# Point mutations in a minibinder against a Rotaria protein-disulfide reductase

The target is protein-disulfide reductase from Rotaria sp. Silwood1.

Target sequence: MATTLNELLGEQLLQHNESGDETSQIPTNQLNGKTIALYFSVHWCGPNRDFTPIFAEIFKKVDNEIKDKLDVVFISYDPDQASFDEYFKEMPWKALPFSDRDRSKALAKKFNIGDIACLIVLSPTCETITSDGIDEVRVSPDEALRRWTQGKRLFWSREPREGEFTWKRITCNQCFMNPFIGTRHGLTVF

Starting binder: SKLELRIERVKVVIERYKKAGVVEVYYPNGPTQIVTKSMPEFDSVMQQIYNMMVEILKEINAEQ

The predicted pose of the binder on its target:
Amino acid sequence: MATTLNELLGEQLLQHNESGDETSQIPTNQLNGKTIALYFSVHWCGPNRDFTPIFAEIFKKVDNEIKDKLDVVFISYDPDQASFDEYFKEMPWKALPFSDRDRSKALAKKFNIGDIACLIVLSPTCETITSDGIDEVRVSPDEALRRWTQGKRLFWSREPREGEFTWKRITCNQCFMNPFIGTRHGLTVF
Amino acid sequence: SKLELRIERVKVVIERYKKAGVVEVYYPNGPTQIVTKSMPEFDSVMQQIYNMMVEILKEINAEQ
Repeated sequence: MATTLNELLGEQLLQHNESGDETSQIPTNQLNGKTIALYFSVHWCGPNRDFTPIFAEIFKKVDNEIKDKLDVVFISYDPDQASFDEYFKEMPWKALPFSDRDRSKALAKKFNIGDIACLIVLSPTCETITSDGIDEVRVSPDEALRRWTQGKRLFWSREPREGEFTWKRITCNQCFMNPFIGTRHGLTVF
Repeated sequence: SKLELRIERVKVVIERYKKAGVVEVYYPNGPTQIVTKSMPEFDSVMQQIYNMMVEILKEINAEQ
């Protein structure tokens, strides 16, 4: 049975208003039918801290065809509302409301988040297309985003042959060993 | 070229893996393996990941 997007992300998400100086809540179901990239991140910490500005520039410049089919939702592991607010200003996409700390923890568990930052890409039916979104964007952002809207990952578009393998990036060994330390019970603020 | 640019970006990603010093590897008919920098196969695994990424990029480039 497929999980609905509202079951996964709750009933409301945050987005910036047109001027960019305030945020507002929108119904999560406005993202129905889209490919959804979940961006698990924390400000100032983690081996991929340069990624947010890279991905923000890419997302702002994508073709309208991609913008109609793809959205990004920031899942914050920042220590407080003020840190979340400051970090979210750097992002042109949507976010899980910071107050929903139980959901952010449940999502980290559901997707086995052992490394921050992490970009998990879901189909419109909430099935995982790729867990390696950061690397795919770093290597070929235009092709990666296009493939995601088609339900395809950039790497491993075919089954591995004999002698080949798939892999999972682990960029913070301490986070891998203790994934929840920093947010009270797991994710550390670095 | 596009391919050359993407291959240079792969090199950067591989250097990030080497700096991290650990990767989790999934064989289709075998167990999951954690490969760390101290293990003798680490450099070979890094080269294999590079080769596979480049092969995939070449396939994509040929489609276009």

Every structure and binding effect described here is computed, and none is measured.

## p.Arg6Tyr

Arg6, in the binder's first helix, lies against target Ser140, hydrogen-bonds to it and forms a salt bridge with target Asp142. Tyrosine here is predicted to make a looser binder than the starting design, which remains the template for the next mutation.

The ring still rests on Ser140, but both polar interactions disappear, and binder Met52 loses touch with target Trp156. Packing alone seems to be a poor substitute at this position.

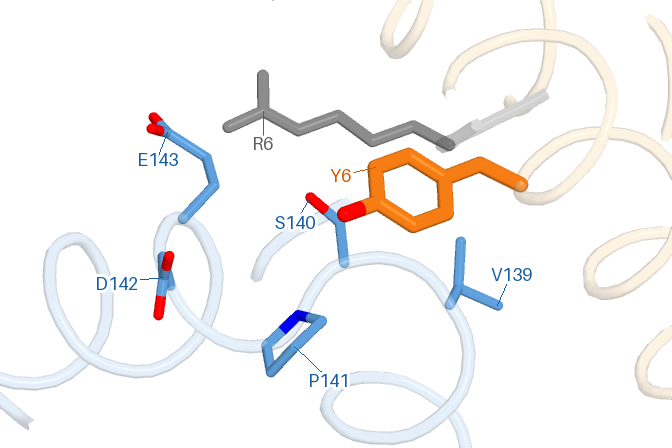
The p.Arg6Tyr site, with the old side chain in gray, the new one in orange and target residues, including Ser140 and Asp142, in blue. Each close-up shows one of several predicted models, with close polar atoms joined by dashes; the text counts only contacts that most of the models share.

## p.Val25Lys

Val25, on the binder's first strand, sits against target Phe165. When binding is modelled with lysine here, it suffers badly, and the template keeps valine.

The mutant cannot be placed reliably on the target, so there are no new contacts to read. The likely problem is a long, charged side chain where a compact hydrocarbon met an aromatic ring.

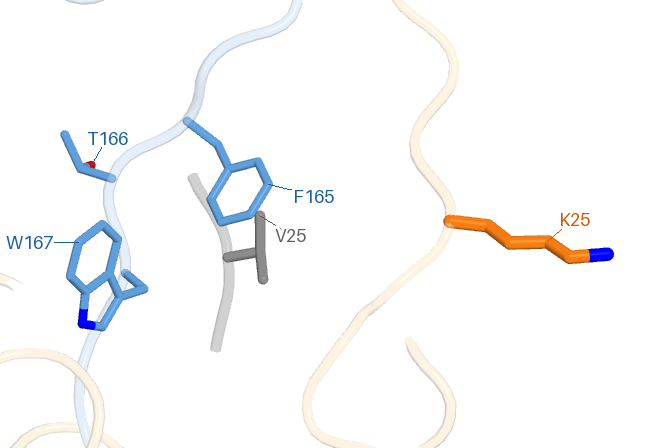
The p.Val25Lys mutant laid onto the template's pose, near target Phe165, Thr166 and Trp167.

## p.Val25Thr

Threonine keeps the branched shape that Val25 presents to target Phe165, but swaps a methyl for a hydroxyl. Applied to the template, it strongly disfavors predicted binding and is dropped.

Again, no dependable binding mode emerges. Since size hardly changes, the two mutants together suggest that this position needs to be nonpolar.

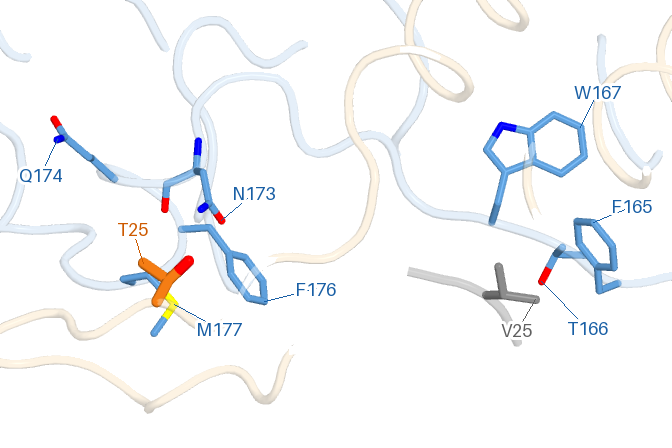
The p.Val25Thr mutant overlaid on the template's pose, with target residues including Phe165 and Trp167.

## p.Tyr17Arg

Tyr17, in the first helix, hydrogen-bonds to target Asp135 and Trp167 and lies against both, as well as Arg169. Arginine is expected to give a far looser binder, so tyrosine stays.

The modelled complex is too uncertain to interpret. Arginine can donate hydrogen bonds, but it probably cannot reproduce the ring's fit, and it would bring positive charge toward target Arg169.

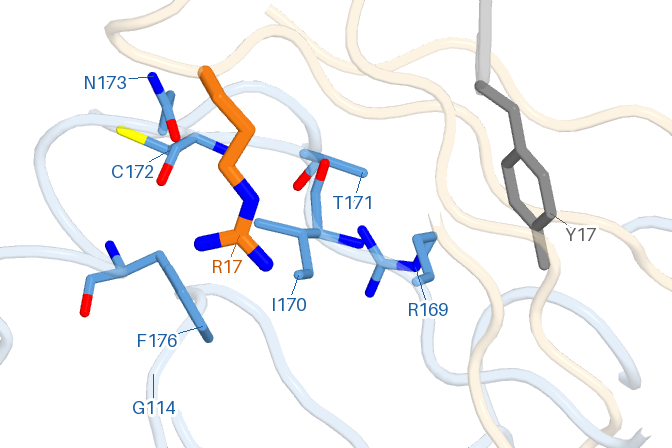
The p.Tyr17Arg mutant superposed on the template's pose, with target residues including Arg169, Ile170 and Thr171.

## p.Val23Asp

Val23, on the first strand, leans on target Trp167. Evaluated with aspartate here, computed binding falls sharply, and the template is unchanged.

This mutant also lacks a trustworthy docked position. Burying a carboxylate against the indole would cost it its water, and aspartate is a poor strand former; either could contribute.

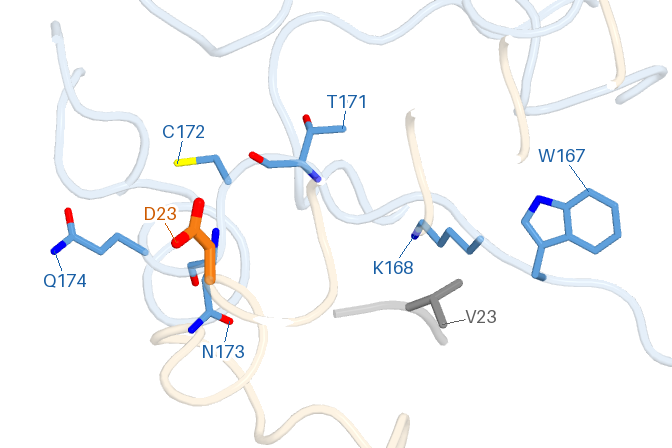
The p.Val23Asp mutant laid onto the template's pose, with target residues including Trp167 and Lys168.

## p.Ile60Thr

Ile60, late in the binder's second helix, contacts target Glu143, Arg147 and Leu154. In the template, threonine is predicted to be roughly binding-neutral, and it is not carried forward.

The smaller side chain only grazes the same residues. Close packing on this partly charged patch apparently adds little.

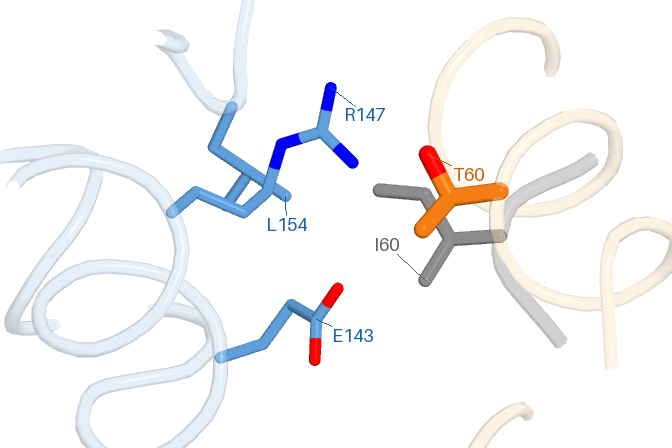
The p.Ile60Thr site with target Glu143, Arg147 and Leu154.

## p.Arg16Asp

Arg16, in the first helix, hydrogen-bonds to the backbone of target Pro47 and pairs with Asp50, but also presses against the target's like-charged Arg138. Aspartate is predicted to make a tighter binder, and this mutant becomes the template.

Asp16 gives up those polar contacts and only brushes target Arg138 and Arg169. The gain is plausibly electrostatic: beside these arginines, replacing repulsion with attraction may outweigh a lost salt bridge.

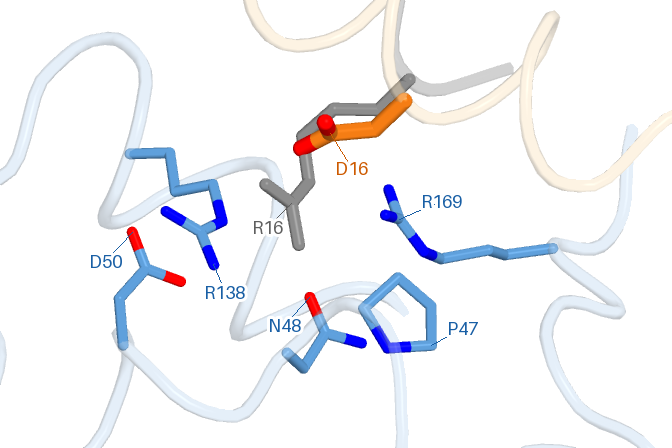
The p.Arg16Asp site with target Pro47, Asp50, Arg138 and Arg169.

## p.Val13Ala

One helical turn away, binder Val13 nestles against target Asp135 and Arg138. Modelling alanine here shows a large loss of binding, so valine is retained.

Ala13 makes no persistent contact with the target, and binder Arg6 slips off target Val139. Valine's bulk probably helps seat the whole helix, across a gap that a single methyl cannot fill.

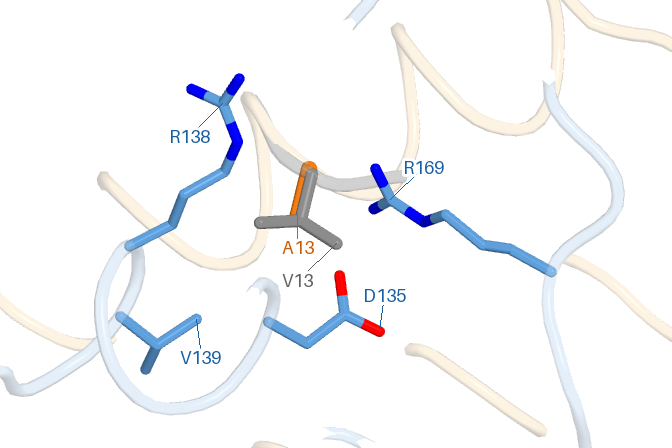
The p.Val13Ala site with target Asp135, Arg138, Val139 and Arg169.

## p.Gln64Glu

Gln64, the binder's last residue, makes only glancing contact with target Glu143 in the template. Glutamate here is about neutral for predicted binding and is not adopted.

The new carboxylate sits near the like charge of Glu143. Elsewhere, binder Asp16 gains a salt bridge to target Arg138, while binder Glu59 loses its packing against target Arg158. These shifts may cancel, or a mobile terminus may simply tolerate the charge.

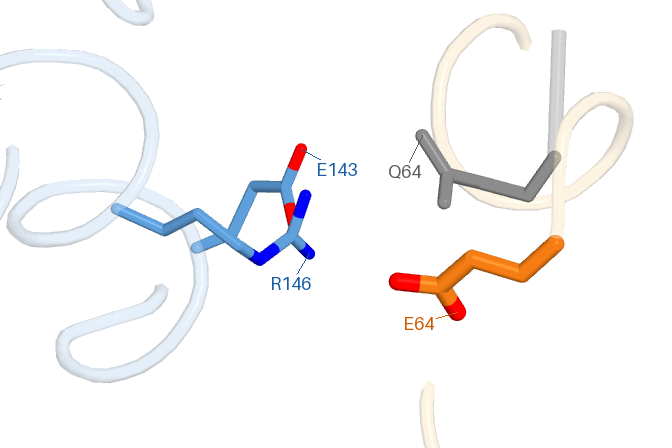
The p.Gln64Glu site with target Glu143 and Arg146.

## p.Arg6Glu

In the current template, Arg6 touches target Val139 and Ser140, with its hydrogen bond to Ser140 and salt bridge to Asp142 intact. Reversing its charge is expected to tighten binding, and the mutation joins p.Arg16Asp in the template.

Glu6 loses the salt bridge but keeps the packing and the hydrogen bond, and binder Lys2 now pairs with target Glu143. Set beside the tyrosine mutant, this suggests that the Ser140 hydrogen bond matters more than the Asp142 bridge, with the new Lys2 pairing perhaps supplying the gain.

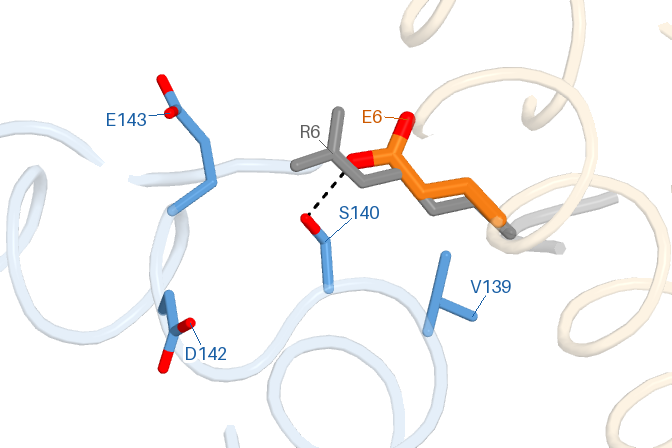
The p.Arg6Glu site with target Val139, Ser140, Asp142 and Glu143.

## p.Tyr27His

Tyr27, at the end of the first strand, rests on target Phe165. In the calculation, histidine neither helps nor hurts binding appreciably, and the template keeps tyrosine.

His27 meets the same phenylalanine, so a smaller flat ring seems sufficient.

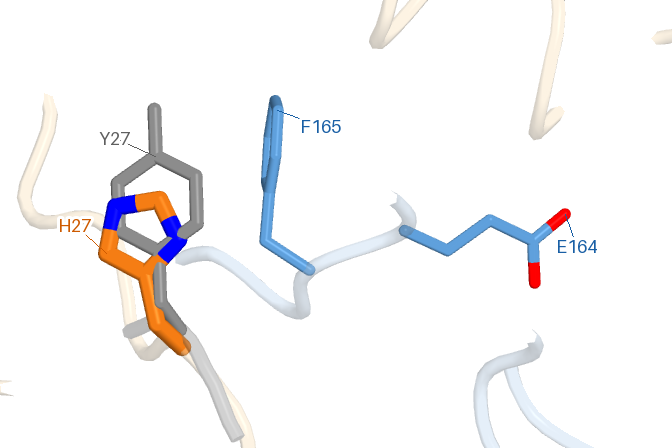
The p.Tyr27His site with target Glu164 and Phe165.

## p.Ile56Ser

Ile56, in the second helix, lies against target Phe155 and Trp156. Applied to the template, serine favors predicted binding and is carried forward.

Ser56 still touches Phe155 and adds a hydrogen bond to the backbone of Trp156. Binder Asp16 and Glu24 gain salt bridges to target Arg138 and Lys168, respectively, while binder Arg9, Met52 and Glu59 lose some packing. The hydroxyl likely helps by satisfying a backbone group that isoleucine cannot, and the smaller side chain may let the interface resettle.

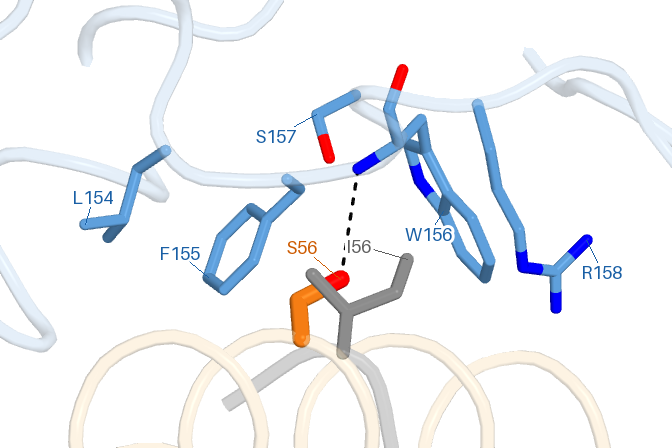
The p.Ile56Ser site with target Leu154 through Arg158, including Phe155 and Trp156.

## p.Val45Trp

Val45, earlier in the second helix, is another of the binder residues surrounding target Phe165. Tryptophan is predicted to make a looser binder than the template and is set aside.

Trp45 keeps the Phe165 contact, and some packing appears elsewhere, but the salt bridges of binder Asp16 and Glu24 are lost and binder Ile34 leaves target Ile170. The large indole may shift the binder enough to disturb these distant contacts.

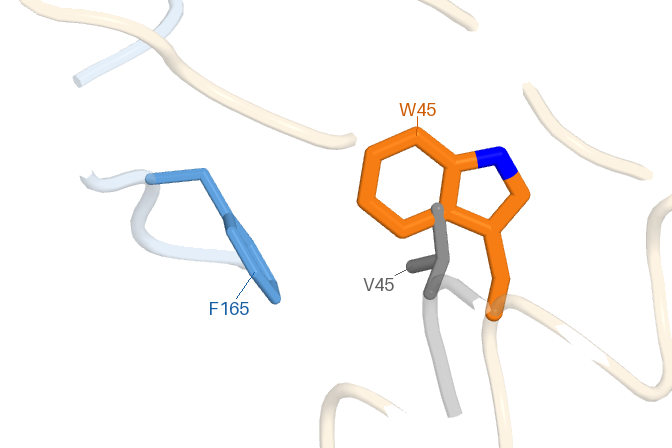
The p.Val45Trp site with target Phe165.

## p.Val12Glu

Val12, in the first helix, scarcely reaches target Arg138. With glutamate here, computed binding comes out much the same, and the template stands.

Glu12 likewise only skims Arg138 and forms no salt bridge. It is presumably too peripheral for the complementary charge to count.

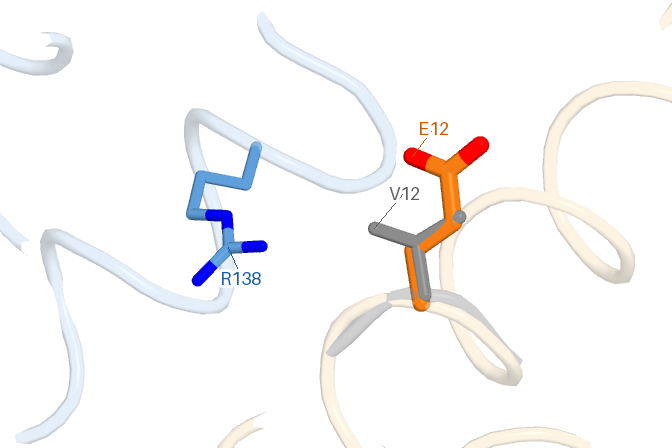
The p.Val12Glu site with target Arg138.

## p.Tyr26Glu

Tyr26, on the first strand, makes a backbone-to-backbone hydrogen bond with target Thr166. It also lies across target Thr166, Trp167 and Lys168 and hydrogen-bonds to the lysine. Placed in the template, glutamate is roughly binding-neutral in the prediction and is not kept.

Glu26 retains only the backbone bond, while binder Tyr27 picks up target Gly163 and Glu164, and binder Leu57 reaches target Leu154. The strand pairing may be what matters here, or the new packing may compensate for the ring.

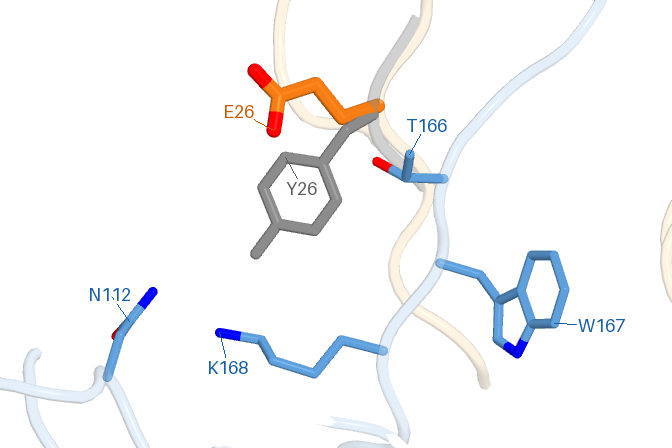
The p.Tyr26Glu site with target Asn112, Thr166, Trp167 and Lys168.

## The design with p.Arg6Glu, p.Arg16Asp and p.Ile56Ser

The best design carries these three mutations. It is predicted to bind far better than the starting binder, and its interface is modelled with confidence.

Final binder: SKLELEIERVKVVIEDYKKAGVVEVYYPNGPTQIVTKSMPEFDSVMQQIYNMMVESLKEINAEQ

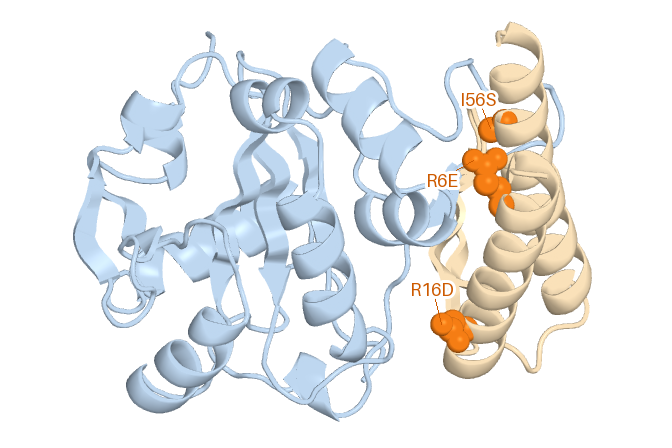
The final complex, with the target in pale blue, the binder in pale orange and the side chains of Glu6, Asp16 and Ser56 as orange spheres.

The predictions favor a binder that covers target Phe165 and Trp167 with nonpolar side chains, notably Val25 and Val23, and pairs its strand backbone at positions 24 and 26 with target Lys168 and Thr166. On the first helix, they favor the bulk of Val13 and the hydrogen-bonding ring of Tyr17. Around this core, they prefer an acid at position 16 near target Arg138, a glutamate at 6 that keeps the bond to target Ser140, and a small hydroxyl side chain at 56 for the backbone of target Trp156.

Binder positions 12, 26, 27, 60 and 64 each tolerate the one substitution tried. The models argue against polar or charged residues at 23 and 25, arginine at 17, a smaller side chain at 13, tyrosine at 6 and the bulk of tryptophan at 45.